# A nanobody against a Bacillaceae alpha/beta fold hydrolase

Our starting design was a 126-residue nanobody, modelled with all three CDR loops against an alpha/beta fold hydrolase from Bacillaceae. Every structure and outcome you will meet here was computed, and none was measured.

The target, possibly a single domain: MIEKGKYADVQGIQTHYHEEGKGEPLLLIHGSGPGVSAWANWRLVFPILSRHYHLYAPDVVGFGYTERPENIQYSVDLWVEHMIAFIETMNLRNVSIIGNSMGGALALHVANRRPDLVKKSF

The starting nanobody: QVQLQESGGGLVQAGGSLRLSCAASGGDFKFLNVAWFRQAPGKAREFAAGIYGLSGKTDYEDSVKGRFTISRDNAKNTMYLQMNSLKPEDTAVYYCAAAEFTRSIRTWEEDAFDYWGKGTQVTVSS

Here is the predicted structure of the unmutated complex.
Amino acid sequence: MIEKGKYADVQGIQTHYHEEGKGEPLLLIHGSGPGVSAWANWRLVFPILSRHYHLYAPDVVGFGYTERPENIQYSVDLWVEHMIAFIETMNLRNVSIIGNSMGGALALHVANRRPDLVKKSF
Amino acid sequence: QVQLQESGGGLVQAGGSLRLSCAASGGDFKFLNVAWFRQAPGKAREFAAGIYGLSGKTDYEDSVKGRFTISRDNAKNTMYLQMNSLKPEDTAVYYCAAAEFTRSIRTWEEDAFDYWGKGTQVTVSS
């Protein structure tokens, strides 16, 4: 069983995330698939990257331990907005973003929609 | 660019009800944080009720809890405020407000909102 992460209220969505390290902020956006979560995607690289970056790895709404509000309609637009709102809630500036599969698509959409918040996306 | 238009204000006796509408145009209302603010005579404009764009959850100022219900219809790009059991102290100009790409809103502060309607007067007689 994975270690319990932290929670933040992201515009009314109780968002589960993992945080570690110091330095420039790096946001890790997990992909999709059965049983996918931030921990499932990133756990092996987290101790490595956290030596060089201040890591944030949220569970996108609908995944992992993040709240699943009733009557929510899941879409790419919703997931992009959730990640933007997370960046804002954590008060991140010039954040670099790494995405896995679907998370890579989300990272590109975030960077396109809010270039003012993003340093690099991968 | 989002434009907001309030309607439904008027004169009502204490204990009565009114339903305010806020129609949005020029953009998608769906993910914006939206709220009703009100400004009583001689006072600062203050938060009354809000809906988080991401979750659809609602929040209310303590003085209106249980009496006011905020809702929205995303298909119509319209937000509503159902006001029941109205009191003279509810007399104010009511403003519809929306925020695009907002920071986390923990206290529903006025400066977090980018778009404002022109307001609609609600007057509650004793």

Numbering runs sequentially along each chain, without an antibody scheme.

In CDR1, Phe31 rested on the target's helical Asp77, Leu78 and Glu81, and Asn33 hydrogen-bonded to its loop residue Gln11. In CDR2, Tyr52 covered target Gln11 and Gly12, Leu54 lay against Gln11, Ile13, Glu81 and His82, and Ser55 touched Pro69. Lys57 bonded to the target's Gly12 backbone and formed a salt bridge with Glu67. In CDR3, Phe101 met target Glu81 and Ile84, Thr102's backbone bonded to Gln11, and Ser104 touched Thr89.

Each round made replacements in the best design so far, which we'll call the baseline.

## Round 1: N33D + L54F + R103D + S104L

In this variant, predicted recognition of the target was much poorer. No reliable pose emerged. Leu54's patch had to take a rigid ring, and Asp103 put an acid where arginine had grazed target Glu88. Crowding or repulsion may have contributed, but we can't separate the replacements.

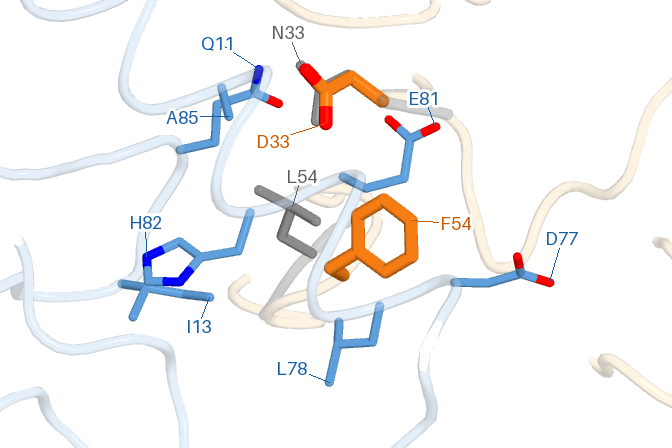
L54F and N33D overlaid on the earlier pose near Gln11, Ile13 and Glu81, with old side chains gray, new ones orange and target residues blue. Throughout, dashed lines are the polar contacts of just the one model drawn; only those that persist from model to model count as bonds in the text.

## Round 2: S55D + K57Y + T102L + S104T

Probably, this set left the binder holding the target far less tightly. The model couldn't place it confidently. Tyrosine cannot reproduce Lys57's salt bridge to target Glu67, and Asp55 added negative charge beside Pro69, so CDR2 may have become a poorer electrostatic match.

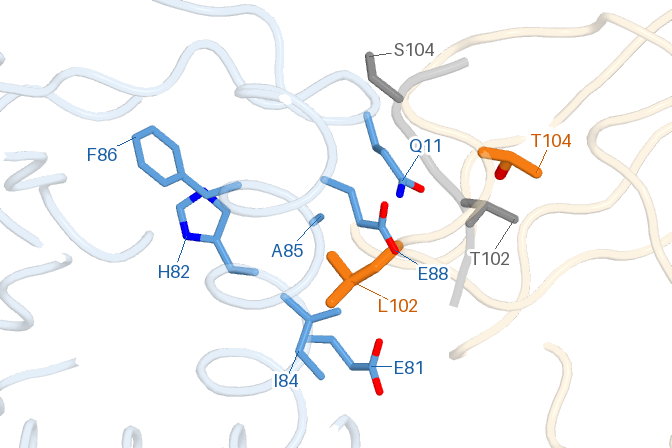
T102L and S104T overlaid on the earlier pose near target Gln11, Ala85 and Glu88.

## Round 3: F31Y + N33D + R103K + S104R

This variant's predicted affinity sank below the baseline. Its position was uncertain too. Tyr31 added a hydroxyl to the ring that had touched target Leu78, and Asp33 removed an amide that could donate a hydrogen bond to Gln11. Neither was tested alone.

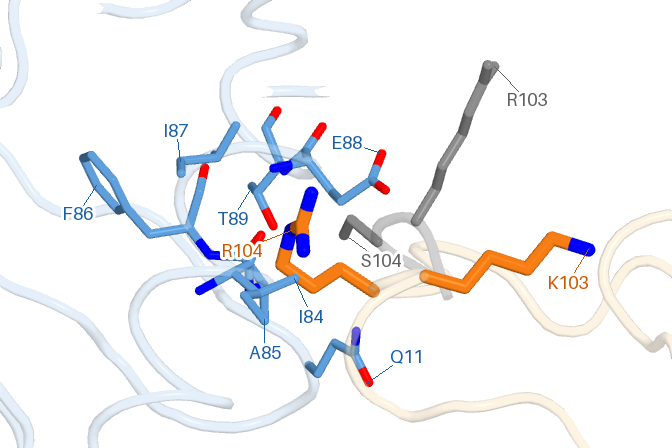
S104R and R103K overlaid on the earlier pose near target Glu88 and Thr89.

## Round 4: F31L + Y52R + S55T + F101L

What these produced in the prediction was much weaker binding. Three aromatic rings went at once, from positions touching the target's helix and its Gln11 loop. Losing those broad surfaces might explain why no convincing arrangement was found.

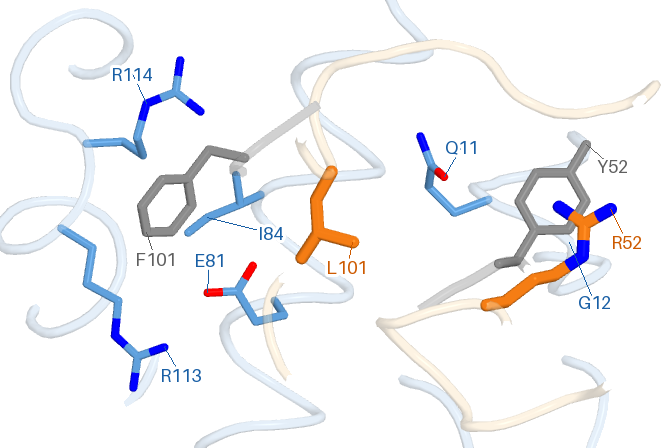
F101L and Y52R with target Gln11, Gly12, Glu81 and Ile84.

## Round 5: A99I + F101Y + S104G + E109D

The computed call here was worse. Tyr101 still touched target Glu81 and gained a backbone bond to Gln11, but left Ile84. Gly104 gave up Thr89, while Phe31 slipped off Leu78 and Glu81. Positions 99 and 109 made no lasting contact. One new bond apparently couldn't repay the lost packing, and the starting design remained the baseline.

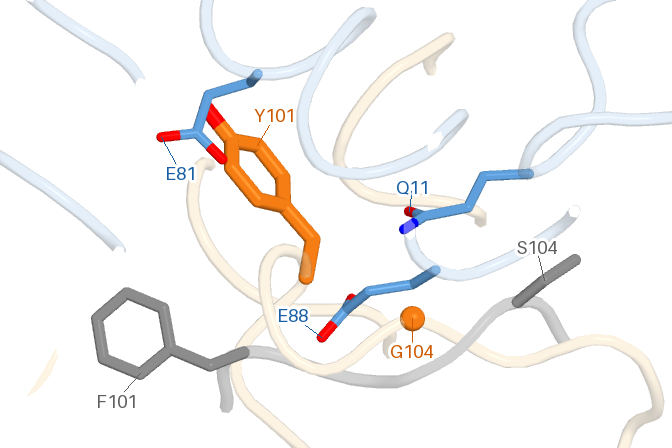
F101Y and S104G near target Gln11, Glu81 and Glu88, with the old binder overlaid on the new pose.

## Round 6: V34L + E100R + F101Y + T102S

In this variant, predicted recognition was better, and it became the baseline. The contacts don't explain why. Tyr101 kept only target Ile84, Ser102 lacked threonine's backbone bond to Gln11, and Leu54 lost Ile13 and His82. Leu34 and Arg100 had no steady partners, though swapping an acid for a base may have suited this acidic face.

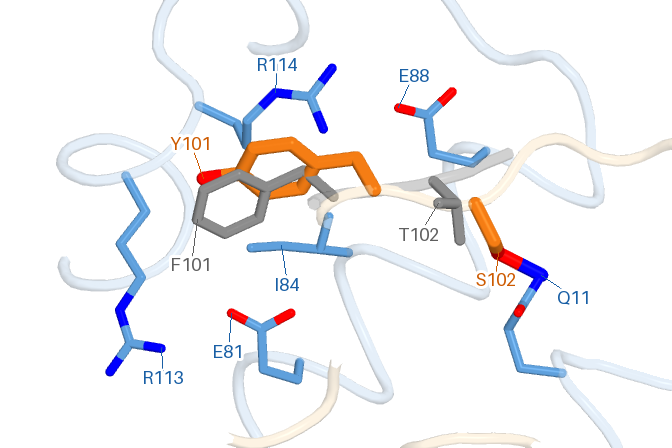
F101Y and T102S with target Gln11, Glu81, Ile84 and Glu88.

## Round 7: L54R

Probably, L54R left the binder gripping far less tightly. Leucine had rested against target Gln11 and Glu81, whereas arginine gave no dependable pose. You might have expected it to pair with Glu81, but Ile13 and Leu78 also lay nearby, and this partly hydrophobic spot seemed to prefer an uncharged chain.

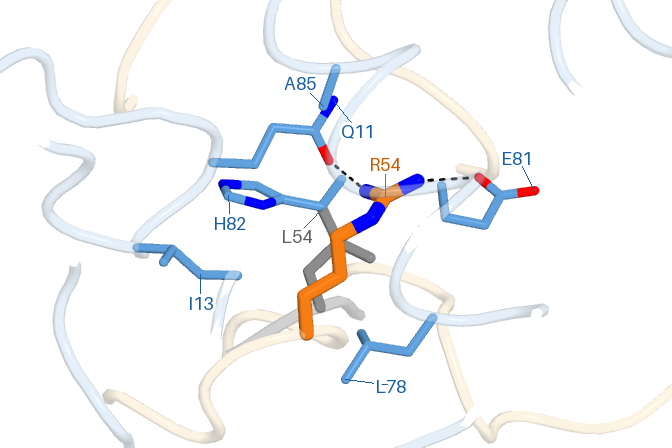
L54R with target Gln11, Ile13, Leu78 and Glu81.

## Round 8: Y52I + L54M + Y101P + S104G

This variant's predicted affinity stayed about level with the baseline, which we kept. Flexible, nonpolar Met54 added target Ile13, His82 and Ala85 to leucine's contacts. Ile52 held Gln11 but lost Gly12, Pro101 traded Ile84 for a backbone bond to Gln11, and position 104 remained marginal. Gains and losses may have cancelled.

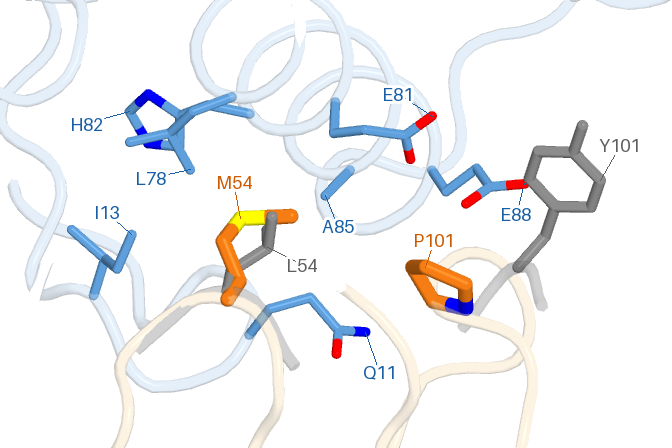
L54M and Y101P with target Gln11, Ile13, Glu81 and His82.

## Round 9: R106N + T107V + D111S + F113M

What these CDR3 replacements produced was tighter predicted binding, and all were carried forward. Of the four, only Val107 reached the target, brushing Gln11. However, the unchanged Arg103 gained a salt bridge to target Glu88 and a hydrogen bond to Asn91, while Ser55 shifted from Gly12 to Pro69. The set may have repositioned CDR3 so that its arginine could engage.

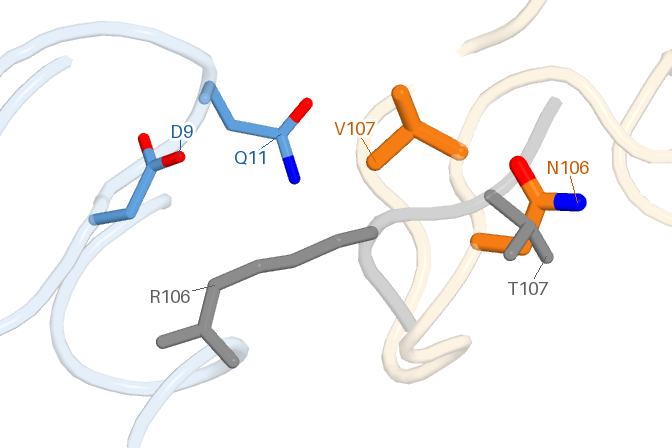
R106N and T107V with target Asp9 and Gln11.

## Round 10: Y52G + L54Q + S55Q + R103M

The computed call was far worse. The binder found no trustworthy placement. Methionine could supply neither Arg103's salt bridge to target Glu88 nor its hydrogen bonds to Asn91 and the Leu92 backbone. Meanwhile, Gly52 removed the ring over Gln11, and Gln54 put a polar group where leucine had met Ile13. Any of these could have mattered.

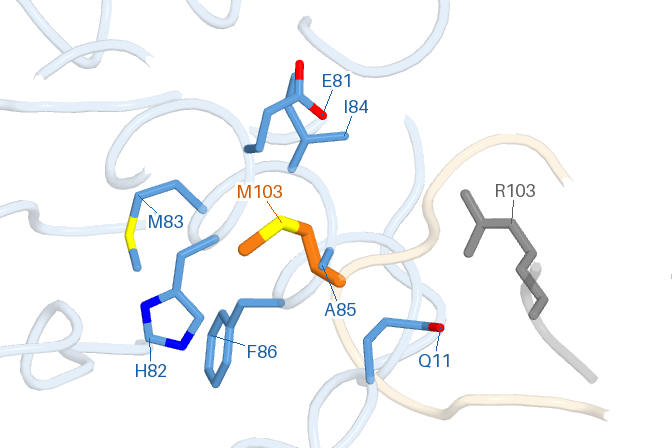
R103M overlaid on the earlier pose near target Gln11, Ile84 and Ala85.

## Round 11: A99V

In the A99V variant, predicted recognition was better, giving us a new baseline. Neither alanine nor valine steadily touched the target, so the slightly larger side chain presumably worked by shaping CDR3. Next door, Arg100 gained a backbone bond to target Gln11, despite approaching the like-charged Arg113. Leu54 exchanged Gln11 for Leu78, Asn33 lost its bond to Gln11, and Tyr101 left Ala85.

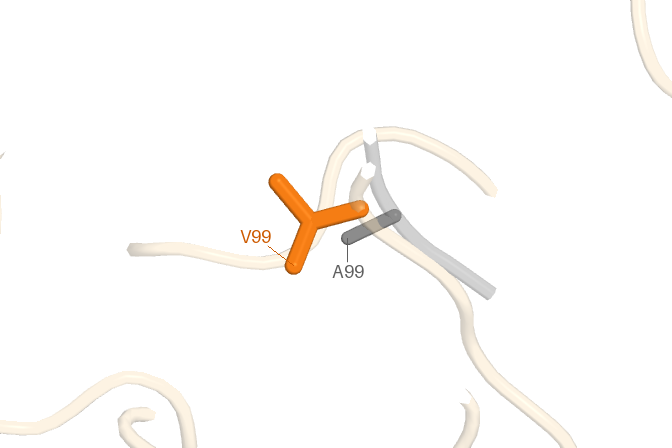
A99V, with no target residue close enough to be drawn.

## Round 12: D28L + Y52F + L54F + S55G

Probably, these left the binder holding on far less tightly. The pose became unreliable. Asp28 had made no regular contact, but Leu54 had fitted against target Ile13, Leu78 and Glu81, and Ser55 against Ile13 and Pro69. As in round 1, Phe54 may have been too bulky, though again it had company.

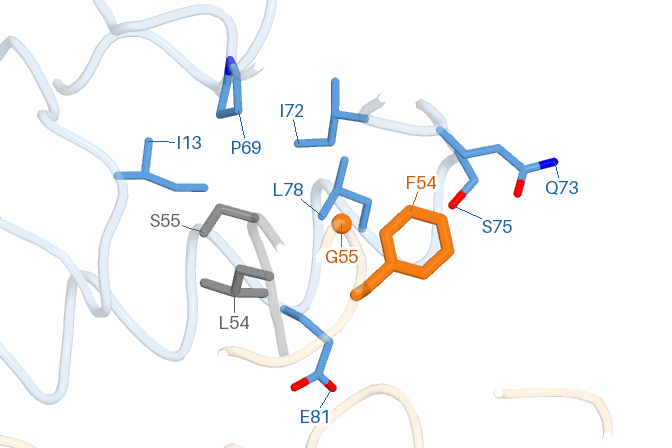
L54F and S55G overlaid on the earlier pose near target Ile13, Pro69, Leu78 and Glu81.

## Round 13: V99I + R100P + S102T + E109D

This variant's predicted affinity fell far below the baseline. Positions 100 and 102 both lost their backbone bonds to target Gln11, and Leu54 left Ile13 and Leu78. Asn33 and Ser55 picked up bonds to Gln11, apparently without compensating. Proline restricts the backbone and may have distorted CDR3, although three other replacements came with it.

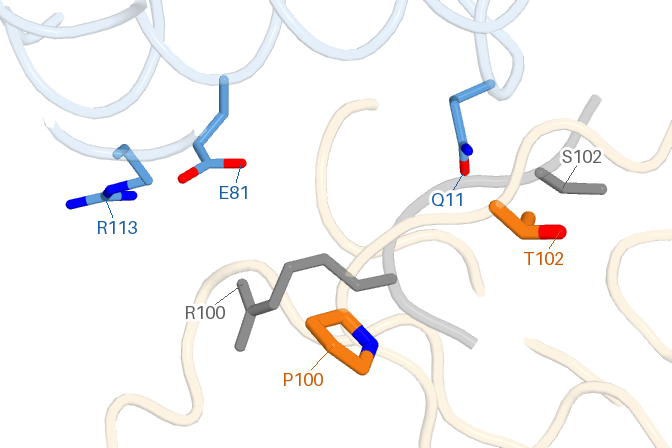
S102T and R100P with target Gln11, Glu81 and Arg113.

## Round 14: Y52L + V99L + R100W + E109R

What these produced was much weaker predicted binding. Leu52 kept target Gln11 but lost Gly12, and Trp100 lacked arginine's backbone bond. Elsewhere, Ser55 lost packing against Pro69, Tyr101 against Arg114, and Arg103 against Glu88. Asn33 and Ser55 again bonded to Gln11, but the wider interface seemed to have loosened.

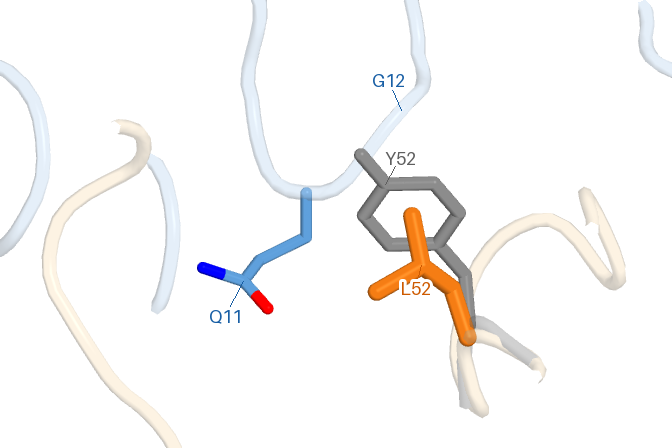
Y52L with target Gln11 and Gly12.

## Round 15: R100Y

The computed call on R100Y was far worse. That may surprise you, because tyrosine kept the backbone bond to target Gln11 and removed the like-charge pairing with Arg113. Lys30 even gained a salt bridge to target Asp77, and Asn33 regained Gln11. But Phe31 and Leu54 both left Leu78, and Tyr101 traded its packing on Glu81 for Ala85. Arginine may have helped seat the binder against this acidic helix.

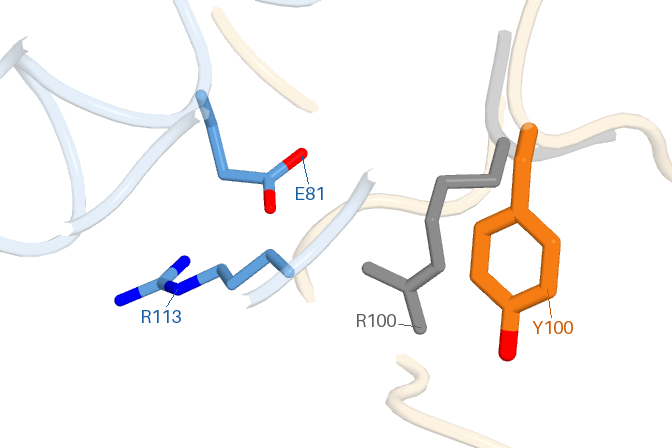
R100Y with target Glu81 and Arg113.

## The resulting design

The best design came from round 11 and carried V34L + A99V + E100R + F101Y + T102S + R106N + T107V + D111S + F113M. Its interface was confidently modelled, and its predicted binding was far better than the start's.

Its sequence: QVQLQESGGGLVQAGGSLRLSCAASGGDFKFLNLAWFRQAPGKAREFAAGIYGLSGKTDYEDSVKGRFTISRDNAKNTMYLQMNSLKPEDTAVYYCAAVRYSRSINVWEESAMDYWGKGTQVTVSS

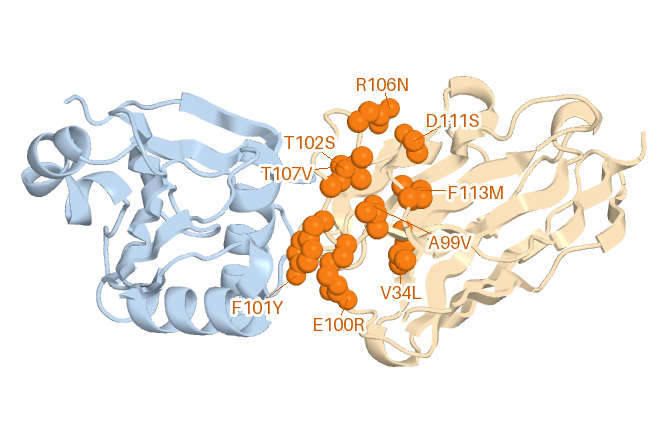
The whole final complex, with the target pale blue, the binder pale orange and side chains differing from the start as orange spheres.

## What this target wanted

The predictions favored nonpolar packing ringed by charged partners. Binder Phe31 and Leu54 shared target Leu78 and Glu81, with Leu54 also reaching Ile13. Position 54 suited leucine and tolerated methionine in one combination. Tyr101 lay across target Ile84, Glu88 and Arg114 and hydrogen-bonded to Glu81. Around the edge, the basic Lys57 and Arg103 answered target Glu67 and Glu88.

Target Gln11 was the hub, covered by Tyr52 and Val107 and bonded to the backbones of Arg100 and Ser102. Behind these contacts, valine was preferred to alanine at position 99.

The clearest things to avoid, each tested alone, were arginine at 54 and tyrosine at 100. Evidence against Phe54, or against removing Lys57 or Arg103, came only from combinations. Above all, the predictions did not favor gaining a hydrogen bond or salt bridge at the expense of packing against the target's helix.